The target is a HEPN domain-containing protein from Eubacteriales. Its site spans helices near both ends of the chain and the C-terminal tail.

Target sequence: MSRARKGGRDSLYYYKWLDKALLDLQAARILMTWNGDTCNIAFHCQQAIEKALKGYLLFKTGRHFDGHNLTYLCRQAVQQDEMFTEWLDESAALNNLYIETRYPTDLPVAIDEHACRQYFAMAENMFAAIRQELYDEGRPHKIKK

Starting binder, an 85-residue minibinder: MSFEDELEEEEYFRESLRERLRKIAAQAEEQGGEPVDEEQIDAMAVATLYLVAPNEKIRAYYEKELKEFKEKDPEFYEFLMKMLQ

Co-folded model of the target and the binder:
């Protein structure tokens, strides 16, 4: 069944991951602009990074990656491009934070506002870098006829 | 990819953002917010993509579109610039 998923649908699906990551980036930006809850901001940053990494890995390997482990996903991305090495520590920090904020409305611990801004900057930079690599490799979102 | 090819790929994301923003604007209007037209919707999408542009050519393209929008709707443009902080 993995062979049946290897066709044009698999190559198109990585843009869907990136699209959903972009929506989470927008949600985080809105929350940051109006001094929203730091737990919700961090949650959307984690979601954006998770989806961006899943899209990237599908693009590079043709395989779907599951789960919410940002440390694992970022390590897999490093195997594809060393540029992700600089994000390993921050991905691990967000991975731990995701476990603590899995139910963000129920979590009592406030997250540092400065750290949230750094996670947001990482999410934006990683998303832009992934799109740059997609464009540099000439991979369109649609298969041209 | 050529610059024209990259702009075609950008349109995929730009249209997706417009669709989401239309839903958000409609919900806000139902709750008493001001209506938002299609040019304002598109400017919001462009502003979002400007911040995460994949290269400098695409960033400059979005910047030019935002400057053109500013001439048409300077008040909404100032609102967008606060979102870009």
């Amino acid at each position: 069944m993995s062979r049946a998923r290897k066709g044009g649908r698999d190559s198109l699906y990585y843009y869907k991951w990136l699209d959903k990551a972009l929506l989470d980036l927008q949600a985080a930006r809105i929350l940051m602009t109006w001094n929203g809850d730091t737990c919700n901001i961090a949650f959307h940053c984690q979601q954006a990074i998770e989806k961006a990494l899943k899209g990237y890995l599908l693009f590079k390997t043709g395989r779907h990656f599951d789960g919410h482990n940002l440390t694992y996903l970022c390590r897999q991305a490093v195997q594809q491009d060393e540029m992700f090495t600089e994000w390993l520590d921050e991905s691990a920090a967000l991975n731990n934070l995701y476990i603590e904020t899995r139910y963000p409305t129920d979590l009592p611990v406030a997250i540092d506002e400065h750290a949230c801004r750094q996670y947001f900057a990482m999410a934006e930079n990683m998303f832009a870098a992934i799109r740059q690599e997609l464009y540099d490799e000439g991979r369109p979102h649609k298969i041209k006829k | 990819m050529s610059f024209e090819d990259e702009l075609e790929e950008e349109e995929y994301f730009r249209e997706s953002l417009r669709e989401r923003l239309r839903k958000i604007a409609a919900q806000a209007e139902e709750q008493g917010g001001e209506p938002v037209d299609e040019e304002q919707i598109d400017a919001m999408a462009v502003a979002t993509l400007y911040l995460v542009a994949p290269n400098e050519k695409i960033r400059a393209y979005y910047e030019k579109e935002l400057k053109e929008f500013k001439e048409k709707d300077p008040e909404f443009y100032e609102f967008l610039m606060k979102m870009l902080q």

All structures and binding effects here are computed predictions, not experimental findings. Each variant alters the parent sequence, the best design so far. Replaced residues belong to the binder, and the residues they touch to the target.

## Positions 10 and 12

Problem: In the first helix, Glu10 salt-bridges target Arg131 and hydrogen-bonds Tyr135, while Tyr12 touches Tyr15, Asp19 and His141. Do threonine in place of Glu10 and histidine in place of Tyr12 enhance binding?

Solution: No, they greatly reduce predicted binding. No reliable pose emerges; losing the charge pair may contribute.

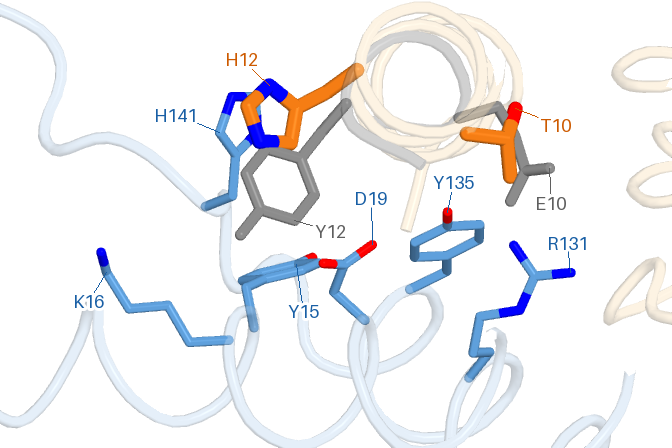
Thr10 and His12 overlaid on the parent's pose near target Arg131 and Tyr15, with old side chains gray, new ones orange and target residues blue. The close-ups each come from a single predicted structure, whose polar contacts are dashed; the discussion ignores those that don't recur across predictions.

## Positions 20 and 49

Problem: Arg20 rests on target Leu23; Leu49, in the second helix, grazes Leu22 and Arg131. What do aspartate in place of Arg20 and phenylalanine in place of Leu49 do to binding?

Solution: They sharply weaken predicted binding. The placement is too uncertain to explain why.

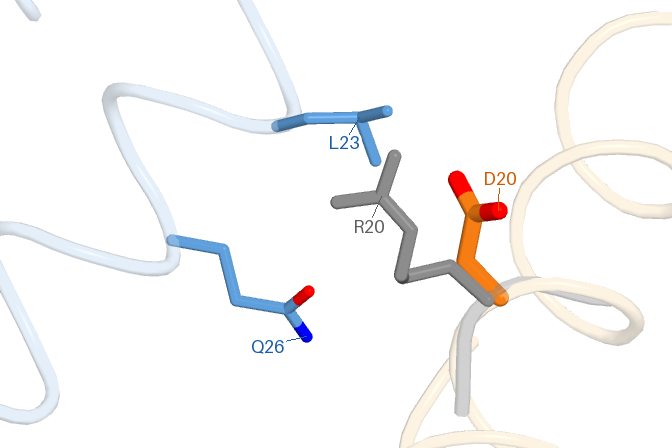
Asp20 overlaid on the parent's pose near target Leu23 and Gln26.

## Positions 6 and 13

Problem: Glu6 leans on target Tyr135; Phe13 sits among Tyr15, Leu18, Asp19, Leu22 and Arg131. Will glycine in place of Glu6 and methionine in place of Phe13 let the binder engage more strongly?

Solution: No, far less strongly, by prediction. Gly6 makes a backbone hydrogen bond to Tyr135, but Met13 misses Tyr15 and Asp19. Methionine may fill the ring's space poorly, and glycine may loosen the helix.

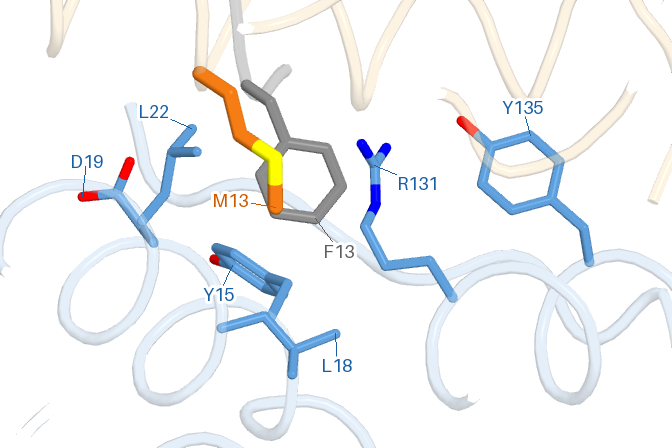
Met13 near target Leu18, Leu22 and Arg131.

## Positions 12 and 13

Problem: Tyr12 and Phe13 both touch target Tyr15 and Asp19. With glutamine in place of Tyr12 and isoleucine in place of Phe13, does the variant bind less well than the parent sequence?

Solution: Yes, much less well in the model. Gln12 only brushes Lys142, Ile13 skims Leu22 and Arg131, and binder Ser16 loses its hydrogen bond to Asp19. Removing both rings probably leaves this patch uncovered.

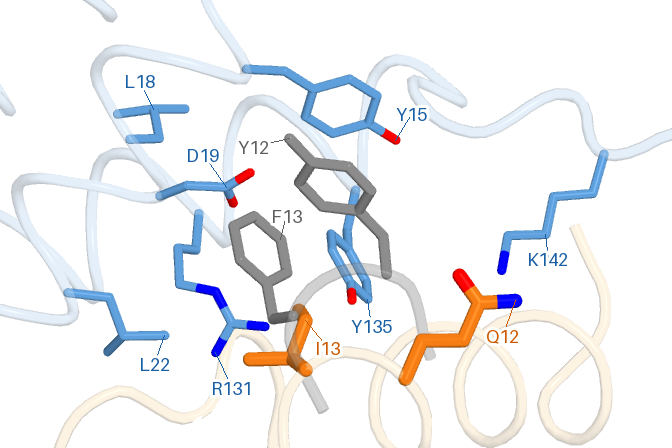
Gln12 and Ile13 with target Tyr15, Leu22 and Lys142.

## Positions 12 and 51

Problem: Tyr12 meets target Tyr15, Asp19 and His141; Leu51, in the second helix, meets Arg29. Do methionine in place of Tyr12 and isoleucine in place of Leu51 make a stronger binder?

Solution: No, they are predicted to be about equivalent, so the parent sequence stays. Met12 keeps Tyr15 and His141, while Ile51 grazes Arg29 and Glu124. A long nonpolar chain can apparently stand in for this ring.

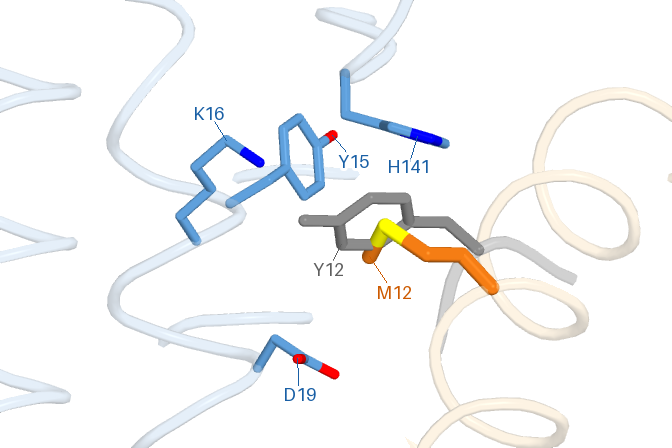
Met12 near target Tyr15 and His141.

## Positions 1 and 49

Problem: Met1, at the binder's tip, touches target Tyr135 and Gly138; Leu49 grazes Leu22 and Arg131. Should we prioritize valine in place of Met1 with isoleucine in place of Leu49?

Solution: No, predicted binding falls steeply, with no dependable pose. Both newcomers branch close to the backbone and may fit poorly.

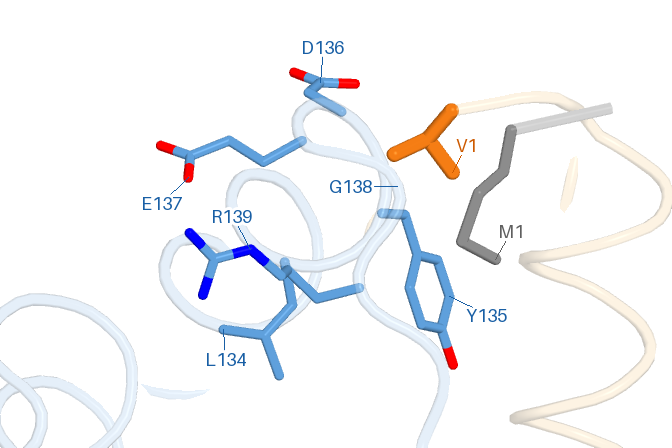
Val1 overlaid on the parent's pose near target Tyr135 and Gly138.

## Positions 10 and 16

Problem: Glu10 pairs with target Arg131 and Tyr135; Ser16 hydrogen-bonds Asp19. Do phenylalanine in place of Glu10 and alanine in place of Ser16 enhance binding?

Solution: No, predicted binding is greatly reduced and the pose uncertain. Neither new side chain can make those polar bonds, a plausible cause.

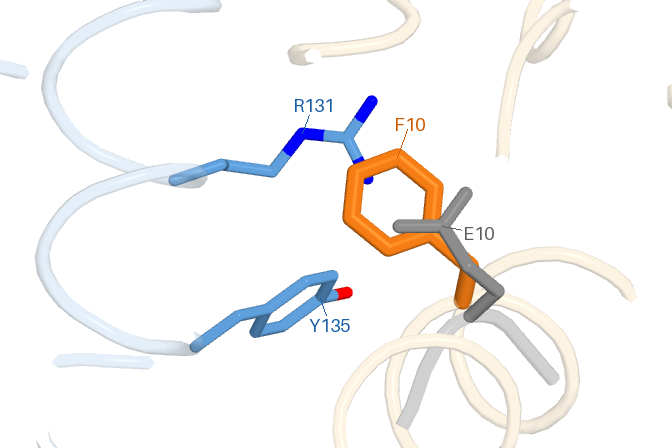
Phe10 overlaid on the parent's pose near target Arg131 and Tyr135.

## Positions 13 and 52

Problem: Phe13 nestles against target Leu18 and Leu22. Val52, in the second helix, touches Glu124 and Phe127, and its backbone hydrogen-bonds Arg131. What do valine in place of Phe13 and methionine in place of Val52 do?

Solution: They severely weaken predicted binding, leaving no trustworthy pose. Valine may leave a gap, or methionine may crowd its neighbors.

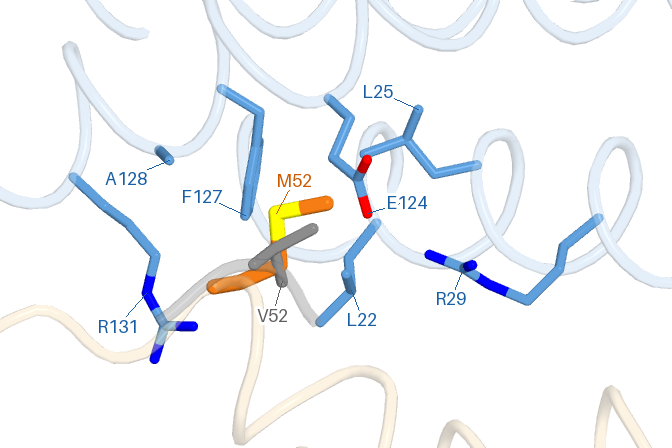
Met52 near target Glu124, Phe127 and Arg131.

## Positions 9 and 51

Problem: Glu9 hydrogen-bonds target Tyr15 and His141 and touches Tyr135 and Pro140; Leu51 meets Arg29. Will glycine in place of Glu9 and isoleucine in place of Leu51 strengthen engagement?

Solution: No, modelled engagement is far weaker. Ile51 keeps Arg29, but Gly9 scarcely reaches either tyrosine. The missing side chain is the likelier cause, though it is not tested alone.

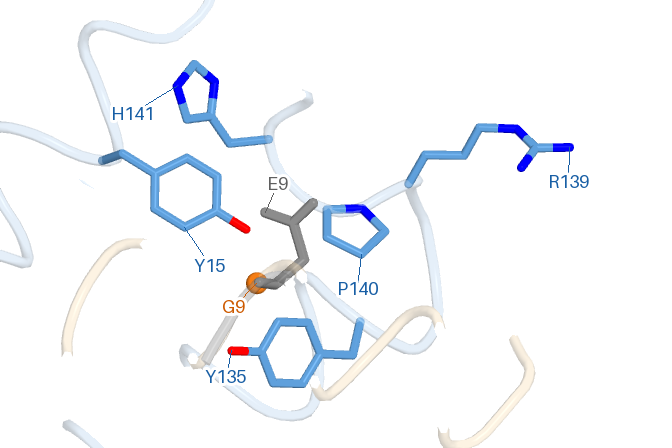
Gly9 near target Tyr15 and Tyr135.

## Positions 6 and 9

Problem: Glu6 leans on target Tyr135; Glu9 bridges Tyr15, Tyr135, Pro140 and His141. With arginine in place of Glu6 and glutamine in place of Glu9, does the variant bind less well?

Solution: Yes, it is expected to bind less well. Arg6 hydrogen-bonds the Tyr135 backbone, but Gln9 keeps only Pro140, and binder Glu10 loses its hydrogen bond to Tyr135. The losses seem to outweigh the gains.

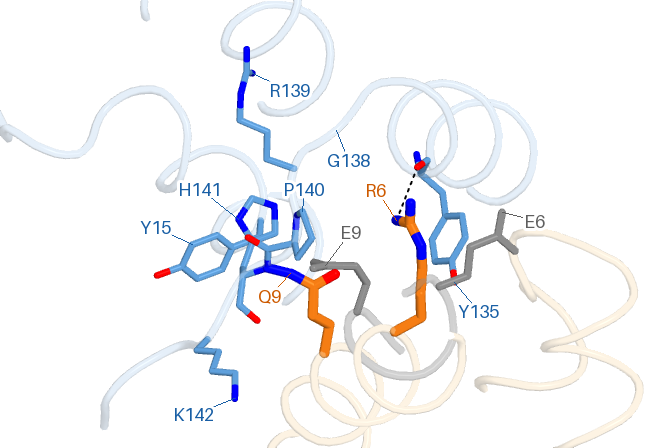
Arg6 and Gln9 near target Tyr135 and Pro140.

## Positions 6 and 9 again

Problem: Both glutamates touch target Tyr135, and Glu9 hydrogen-bonds Tyr15 and His141. Do glutamine in place of Glu6 and leucine in place of Glu9 make a stronger binder?

Solution: Yes, stronger by prediction, and this becomes the parent sequence. Gln6 keeps Tyr135, Leu9 fits against Tyr15, Tyr135 and Ile143, and binder Met1 gains a backbone hydrogen bond with Gly138. Nonpolar packing may more than repay Glu9's lost hydrogen bonds, although the pair shares the credit.

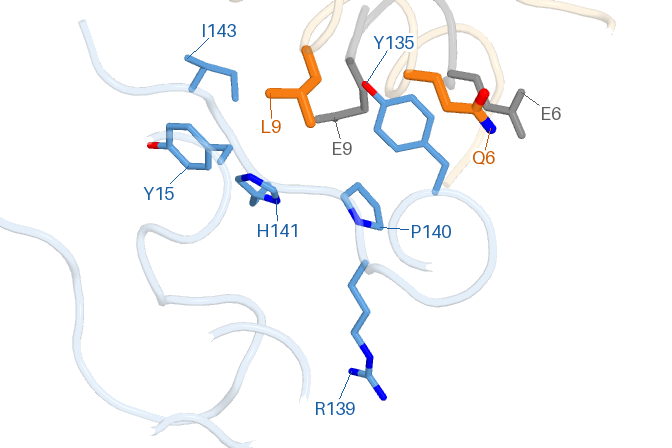
Gln6 and Leu9 near target Tyr15, Tyr135 and Ile143.

## Positions 12 and 13 again

Problem: Tyr12 now touches target Tyr15, Asp19 and Ile143; Phe13 touches Leu18, Asp19 and Leu22. Should we prioritize arginine in place of Tyr12 with glutamate in place of Phe13?

Solution: No, predicted binding drops sharply. Arg12 salt-bridges Asp19, but Glu13 brings a like charge beside that same aspartate, and binder Ser16 loses its bond to it. Repulsion and lost packing probably outweigh the bridge.

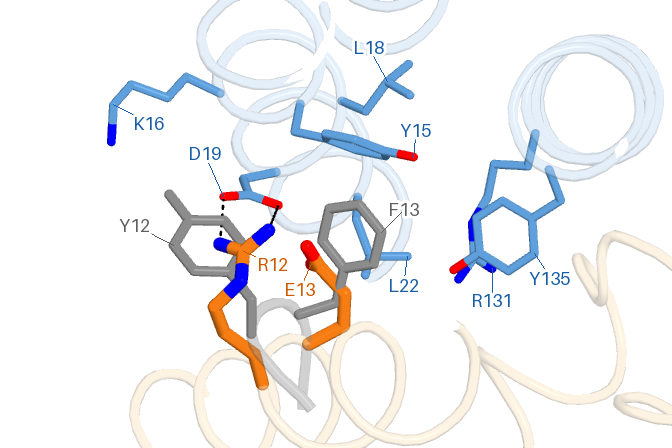
Arg12 and Glu13 near target Asp19 and Leu22.

## Positions 5 and 24

Problem: At opposite ends of the first helix, Asp5 touches target Pro140 and Ile24 grazes Ile30. Do phenylalanine in place of Asp5 and valine in place of Ile24 enhance binding?

Solution: Yes, they enhance predicted binding, and both join the parent sequence. Phe5 covers Pro140, His141 and Ile143, while Val24 makes no lasting contact. A broad ring plausibly suits this tail, though neither replacement is tested alone.

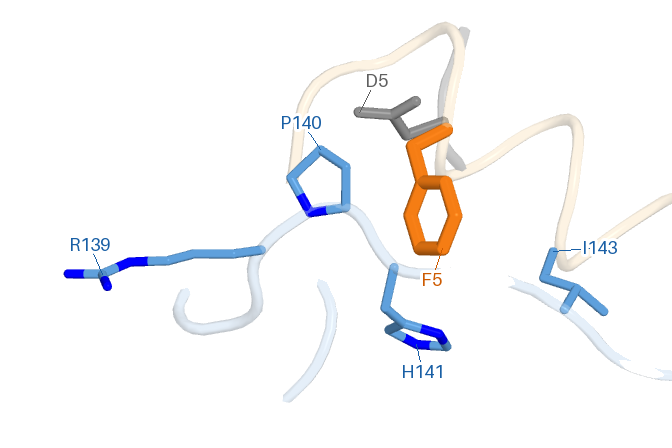
Phe5 near target Pro140, His141 and Ile143.

## Positions 1 and 49 again

Problem: Met1 lies against target Tyr135, Gly138 and Arg139, with backbone hydrogen bonds to the first two; Leu49 rests on Leu22. What do serine in place of Met1 and tyrosine in place of Leu49 do?

Solution: They greatly weaken predicted binding, and no pose is convincing. Serine may be too short, or tyrosine the wrong shape.

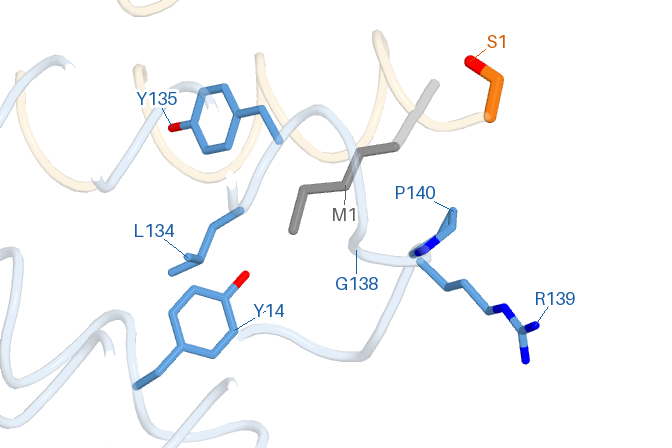
Ser1 overlaid on the parent's pose near target Tyr135 and Gly138.

## Positions 1 and 9

Problem: Met1 touches target Tyr135, Gly138 and Arg139; Leu9 touches Tyr15, Tyr135 and Ile143. Will glutamine in place of Met1 and isoleucine in place of Leu9 strengthen engagement?

Solution: No, computed engagement is much weaker. Gln1 keeps Tyr135 and Gly138 but loses Arg139, and Ile9 and binder Phe5 both lose Ile143. Shape may matter here, though these modest changes hardly explain so large a fall.

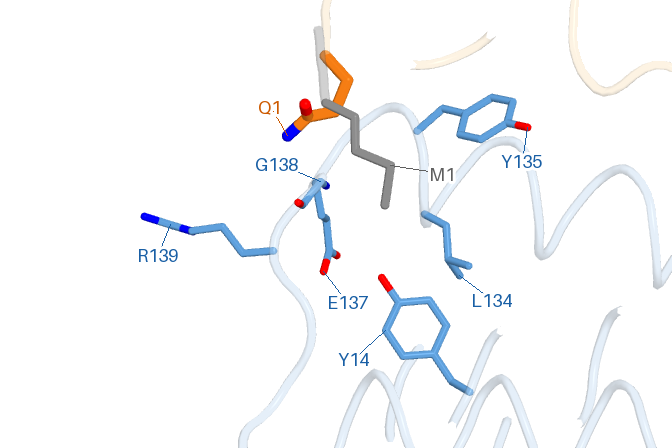
Gln1 near target Tyr135, Gly138 and Arg139.

## Positions 13 and 54

Problem: Phe13 contacts target Tyr15, Leu18, Asp19 and Leu22; Pro54, in a loop, contacts Arg131, Gln132 and Tyr135. With leucine in place of Phe13 and glycine in place of Pro54, does the variant bind less well?

Solution: Yes, far less well by prediction, without a credible pose. Both replacements remove packing surface, and glycine may slacken the loop.

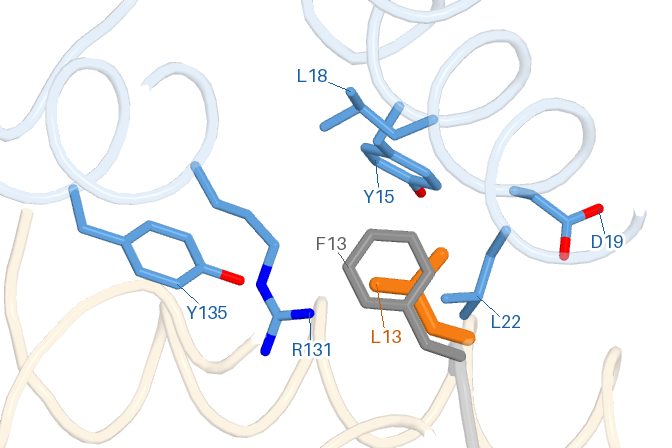
Leu13 overlaid on the parent's pose near target Leu18 and Leu22.

## What the target wants

The best design carries Phe5, Gln6, Leu9 and Val24. It is predicted to bind far better than the start, with a confidently modelled interface.

Final sequence: MSFEFQLELEEYFRESLRERLRKVAAQAEEQGGEPVDEEQIDAMAVATLYLVAPNEKIRAYYEKELKEFKEKDPEFYEFLMKMLQ

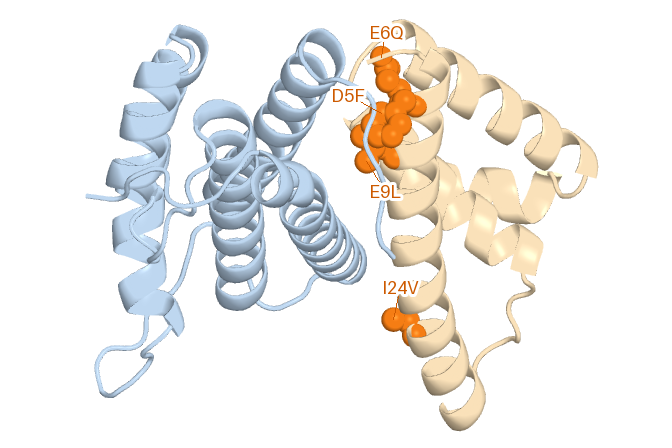
The final complex, target pale blue and binder pale orange, with side chains that differ from the start as orange spheres.

The predictions favor a first helix that presents nonpolar bulk: Phe5 against the target's tail, Leu9 between Tyr15, Tyr135 and Ile143, tyrosine or perhaps methionine at 12, and Phe13 against Leu18 and Leu22. Polar partners flank them, with binder Gln6 on target Tyr135, Glu10 on Arg131 and Ser16 on Asp19. The binder's Met1, Leu49, Val52 and Pro54 add further packing and appear worth keeping.

They disfavor glycine at these contacts, negative charge beside target Asp19, and giving up the binder's Phe13 ring or Glu10 salt bridge. Since replacements come in pairs, each single-position preference remains an inference.